# Side-chain substitutions in a minibinder against a DUF4145 protein

The target is a DUF4145 domain-containing protein from Pseudomonadota.

Target sequence: MNGAYEEGAKCLAIGCYNAAGTMFRLCLDYATKGLIPDGDGGPAAKIKRSLGLRMEWLFDNKLLPAALRELAECVKDDGNDGAHEGILDKAAAEDLEEFTYLFLERLYTEPQRLAEAKARREERRNKEA

Starting minibinder: GRSLSPPNAEKAMQFVKEARALNRRAERRLEEALRNGEDYAKVKREVFEEFYALLKKYFPGENLEQFERAFAS

All structures and outcomes described here are computational predictions, and none comes from an experiment.

## The central helix and its neighbours

The first step makes two substitutions in the binder, L34->F + F71->K. L34, in helix 1, rests against target A9, and F71, in helix 3, against target A19. The predicted consequence is impaired binding, so the starting design remains the incumbent, the best design so far and the basis of the next step. F34 reaches target Y5, A9 and L12, whereas K71 finds no stable partner. Losing a nonpolar contact may outweigh the added packing, but the two effects cannot be separated.

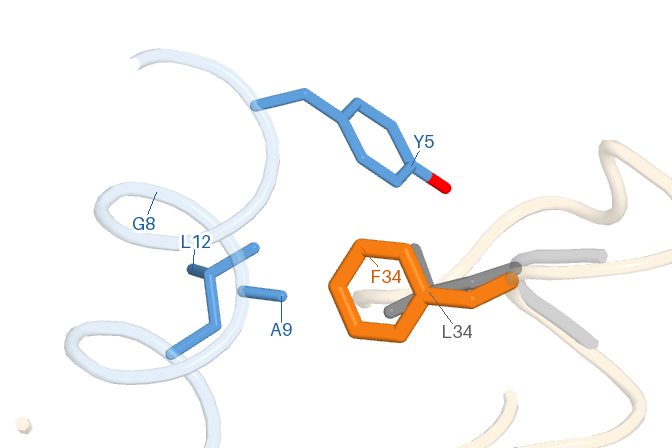
L34->F beside target Y5, A9 and L12, with the old side chain gray, the new one orange and target residues blue. Dashes in these pictures mark polar contacts in a single prediction; the discussion ignores those that don't recur across predictions.

The second step, F67->Y, adds a hydroxyl to a helix 3 ring that touches target A19. Engagement is predicted to fade. Y67 lies against target T22 instead, and binder A70 also leaves target A19, suggesting that accommodating the polar group displaces this helix.

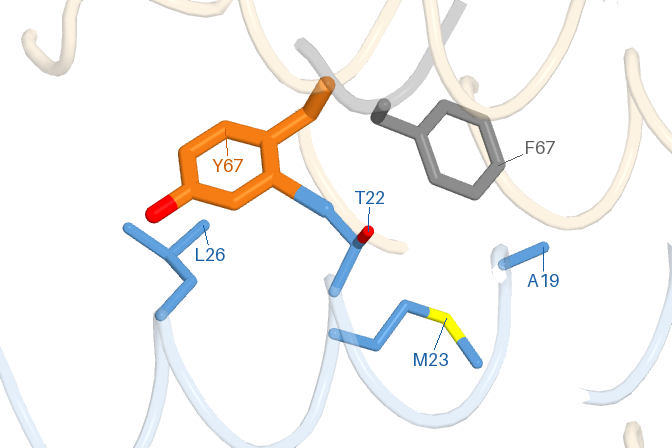
F67->Y with target A19, T22, M23 and L26.

K44->T + F51->L alters helix 2, where K44 has no lasting contact and F51 meets target M23. Against the incumbent, the variant is modelled as weaker. T44 gains target L12 and L51 keeps M23, but the distant binder prolines P6 and P7 lose their contacts, perhaps through a shift of the whole binder.

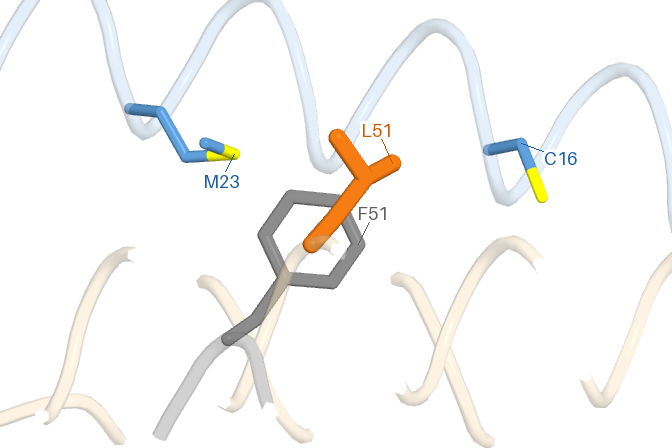
F51->L with target C16 and M23.

In A12->Q + L64->F, the original helix 1 alanine touches target L104, and the loop leucine only grazes target L26. With both substitutions in place, the binder is expected to hold far more loosely. No reliable arrangement of the complex emerges. A polar glutamine may fit poorly where a methyl group sat, although the bulkier F64 could also be responsible.

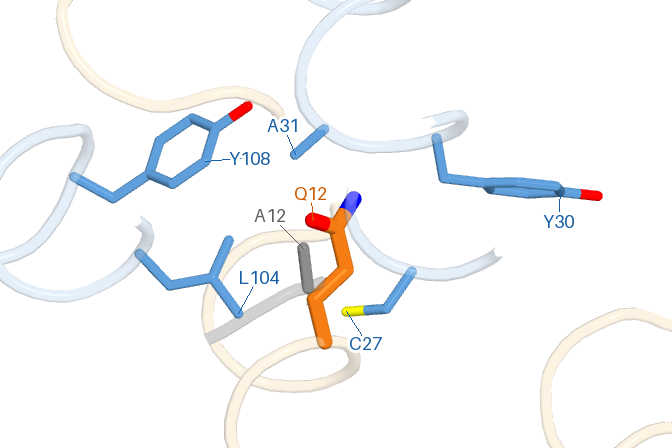
A12->Q with target C27, Y30, A31 and L104.

The binder is next changed by A12->M + F51->V, at residues touching target L104 and M23 respectively. What follows is a predicted impairment. M12 spans target C27, Y30 and L104, and V51 retains M23, but binder S5 and P6 lose their contacts. Crowding at position 12 and reduced bulk at 51 are both plausible causes.

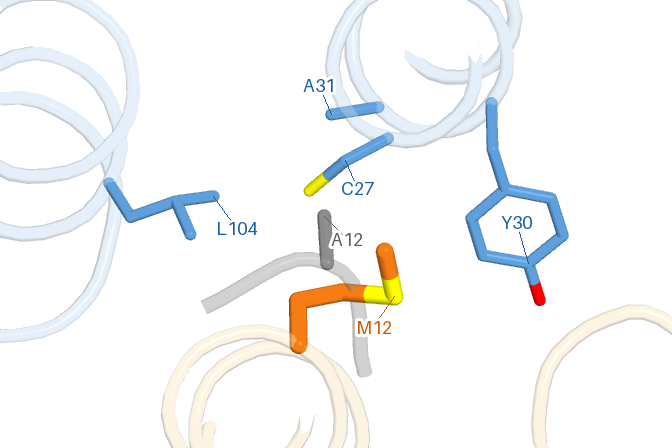
A12->M with target C27, Y30, A31 and L104.

## The surface around target F24 and L104

V16->F enlarges a helix 1 residue lying among target F24, C27, Y101 and L104. Predicted engagement intensifies, and this variant becomes the incumbent. F16 gives up C27 but keeps the other partners and extends to target E97 and T100. The broad ring probably fills the largely hydrophobic space between the target helices more completely than valine does.

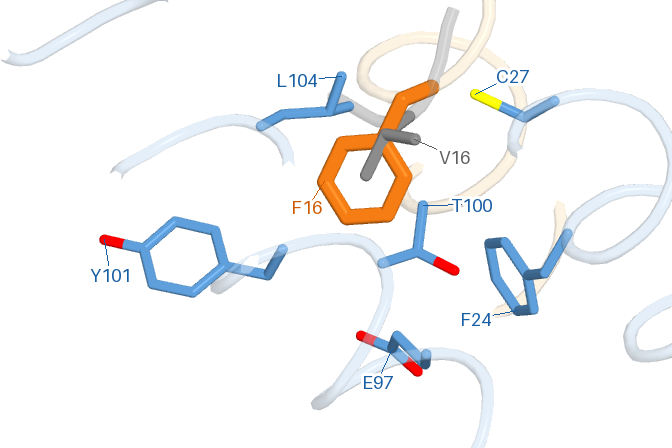
V16->F among target F24, E97, T100, Y101 and L104.

M13->E + F59->L replaces a helix 1 methionine touching target L104 and Y108 and a loop phenylalanine touching target L26 and Y30. Relative to the new incumbent, computed binding is far weaker. The binder can no longer be placed with confidence. A carboxylate on a nonpolar surface would be costly to strip of water, though removal of the F59 ring may also contribute.

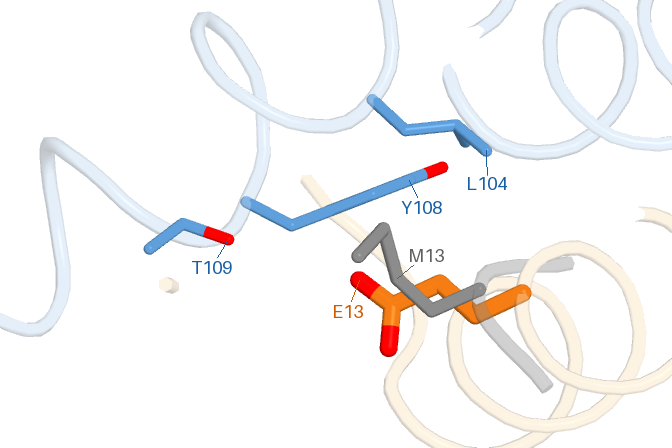
M13->E with target L104, Y108 and T109.

F16->L puts an aliphatic side chain in place of the ring that contacts target F24, E97, T100, Y101 and L104. So altered, the binder is predicted to bind much more loosely. L16 still touches all of these except E97, while binder N23 loses target A20. Hydrophobicity alone therefore seems insufficient, and the ring's flat shape and reach probably matter.

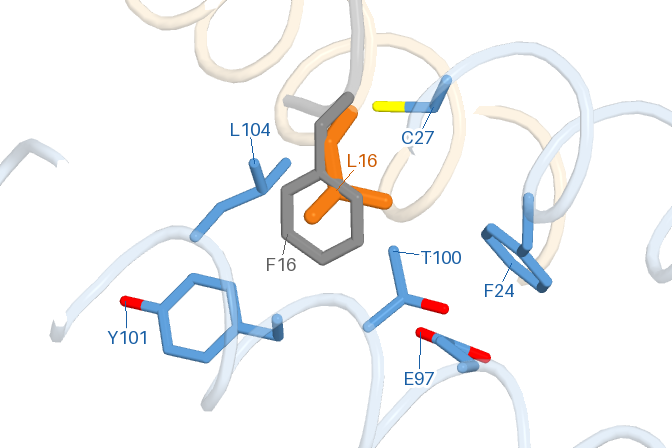
F16->L among target F24, E97, T100, Y101 and L104.

## Helix 3 and the length of helix 1

The substitution A70->K changes a helix 3 residue next to target N18. No net effect on binding is predicted, and the incumbent is kept. K70 makes no persistent contact, so its charge can presumably remain in solvent.

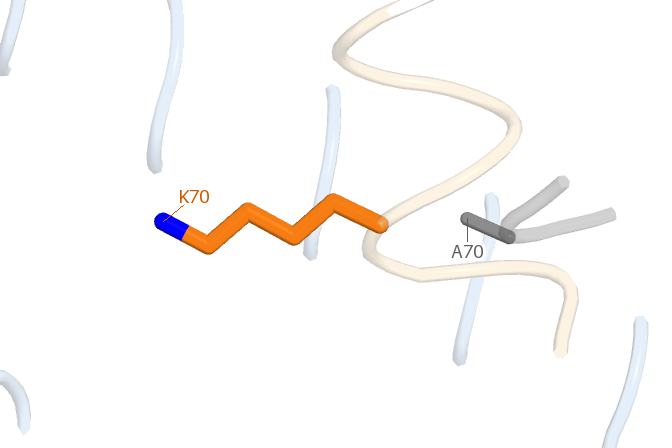
A70->K, with the old binder laid onto the new pose and no target residue near enough to draw.

G1->D + F16->V alters the unengaged first residue and exchanges the ring beside target F24, E97, T100, Y101 and L104 for the original valine. Modelled engagement declines. D1 remains free, and V16 reaches neither E97 nor T100. Since valine and phenylalanine have already been compared in isolation, the reversion is the likely cause.

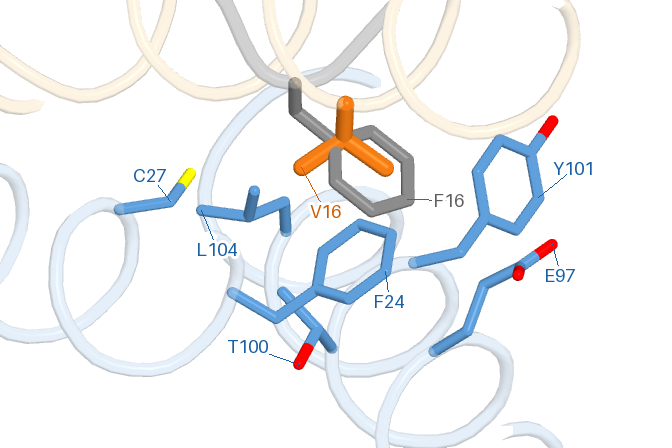
F16->V among target F24, E97, T100, Y101 and L104.

F71->Q removes a helix 3 ring that lies over target G15 and A19. Variant and incumbent are predicted to be about equivalent, and F71 stays. Q71 has no steady partner, which suggests that this peripheral packing contributes little.

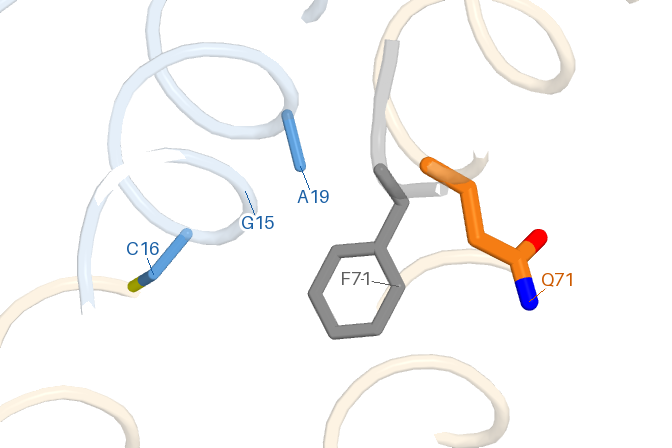
F71->Q with target G15, C16 and A19.

P7->A acts near the start of helix 1, where the proline touches target G34. With alanine there, the binder is expected to bind more loosely. A7 makes no lasting contact, binder P6 leaves target L35, and binder N8 loses its hydrogen bond to the backbone of target Y30. Proline's rigid ring may help to position its neighbours.

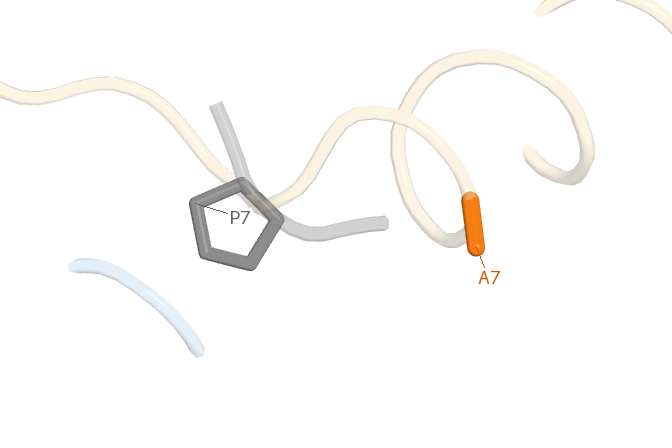
P7->A, with the old binder overlaid on the new pose and no target residue close enough to show.

## The region of target L12, A20 and E97

Y40->L changes a helix 2 residue that both packs against target L12 and hydrogen-bonds to its backbone. The computed result is essentially no change, and the tyrosine is retained. L40 preserves the packing without the bond, which may be worth little where water can replace it.

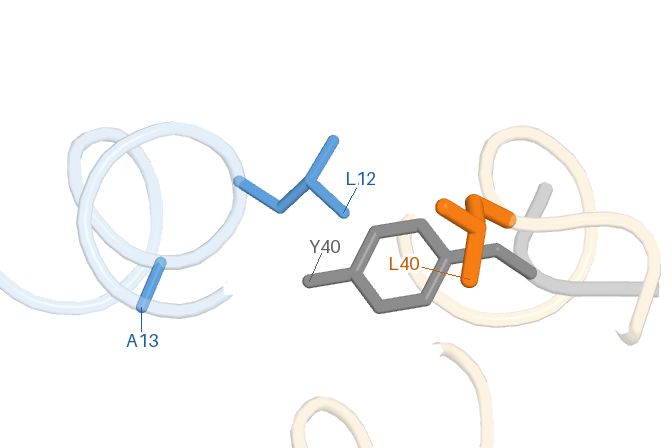
Y40->L with target L12 and A13.

N23->D introduces a charge at a helix 1 position touching target A20. Predicted engagement remains steady, leaving the incumbent in place. D23 keeps that contact but sits near the like charge of target E97, and binder E27 loses its hydrogen bond to target Y17. The contacts do not explain why these apparent penalties are tolerated.

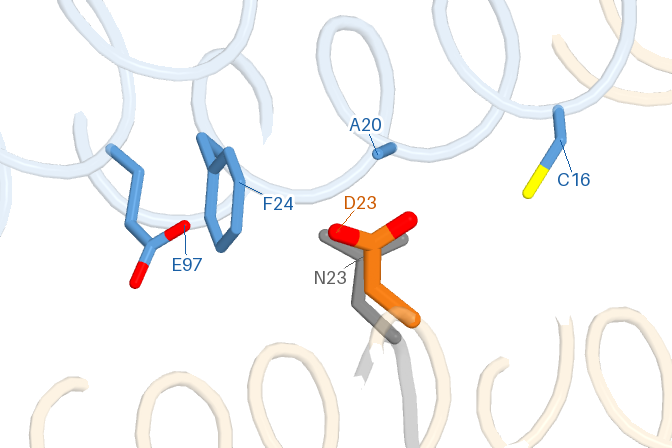
N23->D with target C16, A20, F24 and E97.

N23->F replaces the same asparagine, whose only partner is target A20. Compared with the incumbent, the variant is predicted to be stronger, and F23 is carried forward alongside F16. The ring contacts target Y17, A20, F24 and E97, while binder R20 and R24 gain salt bridges to target E97 and E94 respectively. It probably extends the hydrophobic cluster around target F24, covering surface that neither asparagine nor aspartate can.

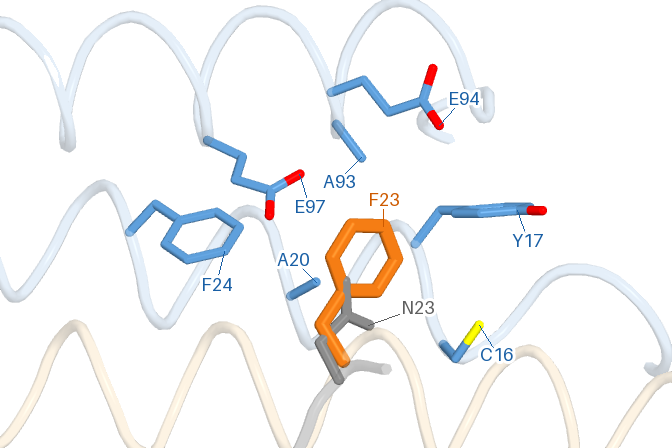
N23->F among target Y17, A20, F24, E94 and E97.

## The amino-terminal segment and the flanks of the core

S3->Y enlarges a residue in the binder's opening loop that has no stable contact. Carrying the tyrosine, the binder is expected to bind much as before, and the substitution is set aside. Y3 only brushes target L107, presumably burying too little surface to matter.

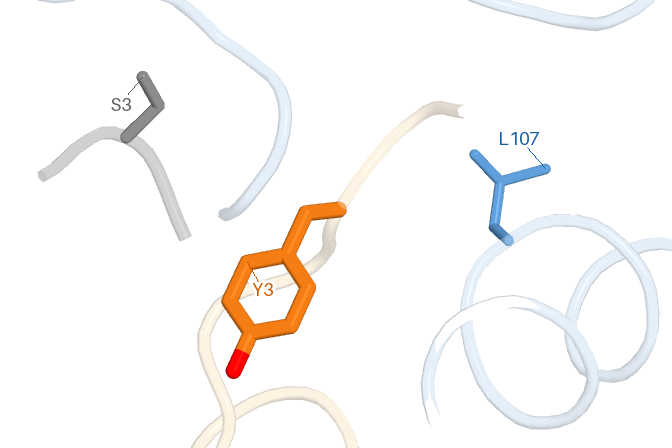
S3->Y near target L107, with the old binder laid onto the new pose.

The binder is then changed by M13->K, where methionine now touches only target L104. No net effect is predicted, so M13 remains. K13 keeps that contact and hydrogen-bonds to target T109. Its long hydrocarbon stem probably stands in for methionine while its charged tip reaches a polar partner, something the shorter glutamate tried earlier may be unable to do.

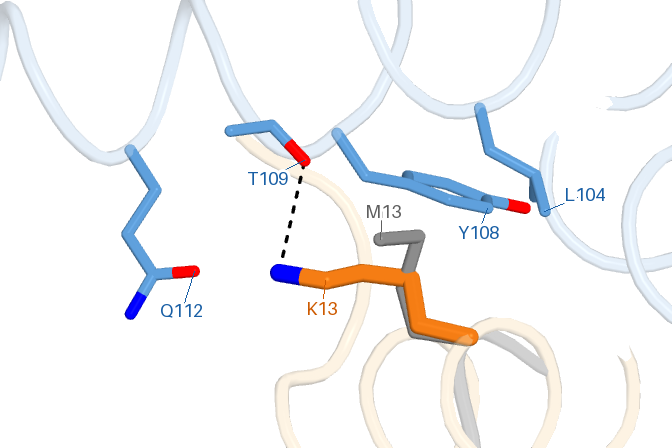
M13->K with target L104, Y108, T109 and Q112.

F51->H places a more polar ring where helix 2 meets target A19 and M23. Modelled engagement holds level, and the incumbent is unchanged. H51 retains both partners, so a flat ring may suffice. Leucine and valine appeared here only in paired substitutions, and their poorer outcomes do not prove that a ring is required.

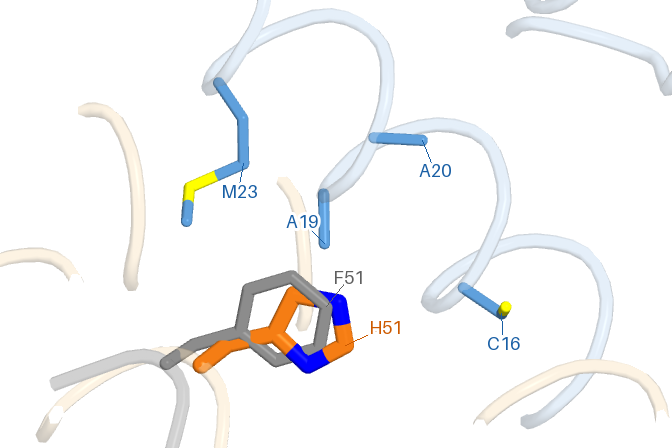
F51->H with target C16, A19, A20 and M23.

R2->P + N8->V replaces a loop arginine without a steady partner and a helix 1 asparagine that lies against target Y30 and hydrogen-bonds to it. Set against the incumbent, the variant is computed to bind more strongly, and both substitutions are kept. P2 meets target L63, and V8 packs against Y30 without the hydrogen bond. Binder L4 now settles against target A31 and L107, forming a backbone-to-backbone hydrogen bond with the latter. Docking of this segment probably explains the gain, although neither substitution can be credited alone.

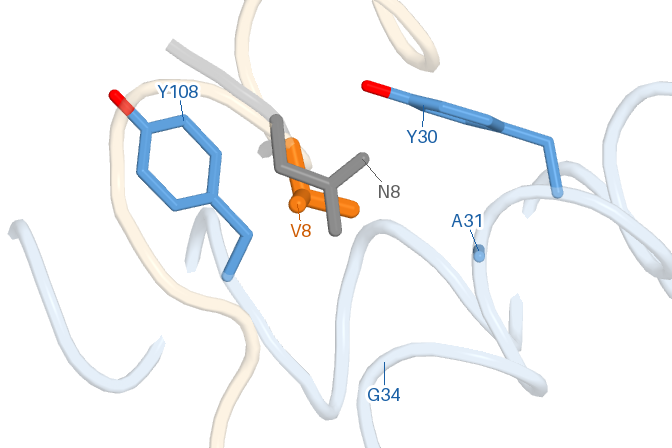
N8->V with target Y30, A31, G34 and Y108.

## What the target wants from a binder

The best design overall carries R2->P + N8->V + V16->F + N23->F. Its interface is confidently modelled, and its predicted binding is far better than that of the starting design.

Final sequence: GPSLSPPVAEKAMQFFKEARALFRRAERRLEEALRNGEDYAKVKREVFEEFYALLKKYFPGENLEQFERAFAS

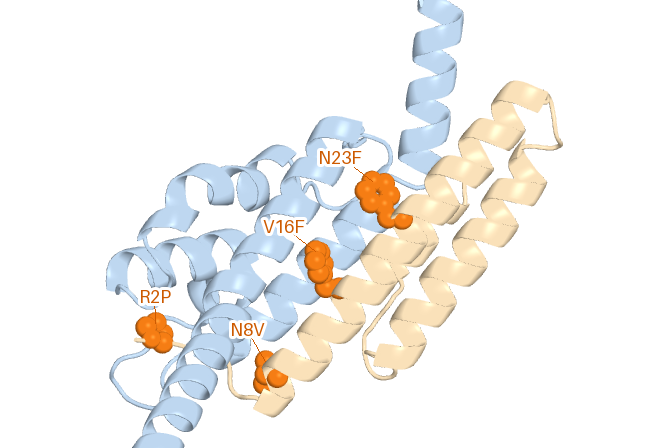
The final complex, with the target pale blue, the binder pale orange and side chains that differ from the start as orange spheres.

Above all, the predictions favor large aromatic side chains at binder positions 16 and 23, both meeting target F24 from one face of helix 1. Phenylalanine improves each position as a single substitution. Nearby, binder F15, A19, F51, L54 and L55 cover target M23, while R20 and R24 pair with target E97, and binder E27 with target K90. These supporting roles are mostly inferred from the structure. At the amino terminus, the predictions favor P2 together with V8, with L4 lying against target L107.

They disfavor leucine or valine at 16, tyrosine at 67 and, in the context tested, alanine at 7. Paired substitutions also caution, less conclusively, against enlarging A12, placing an acid at 13, or removing the rings at 51 and 59. Binder positions 3, 40, 70 and 71 each tolerate a single substitution without benefit, as do 13 with lysine and 51 with histidine. The clearest predicted gains come from fitting aromatic rings to the hydrophobic centre of the site.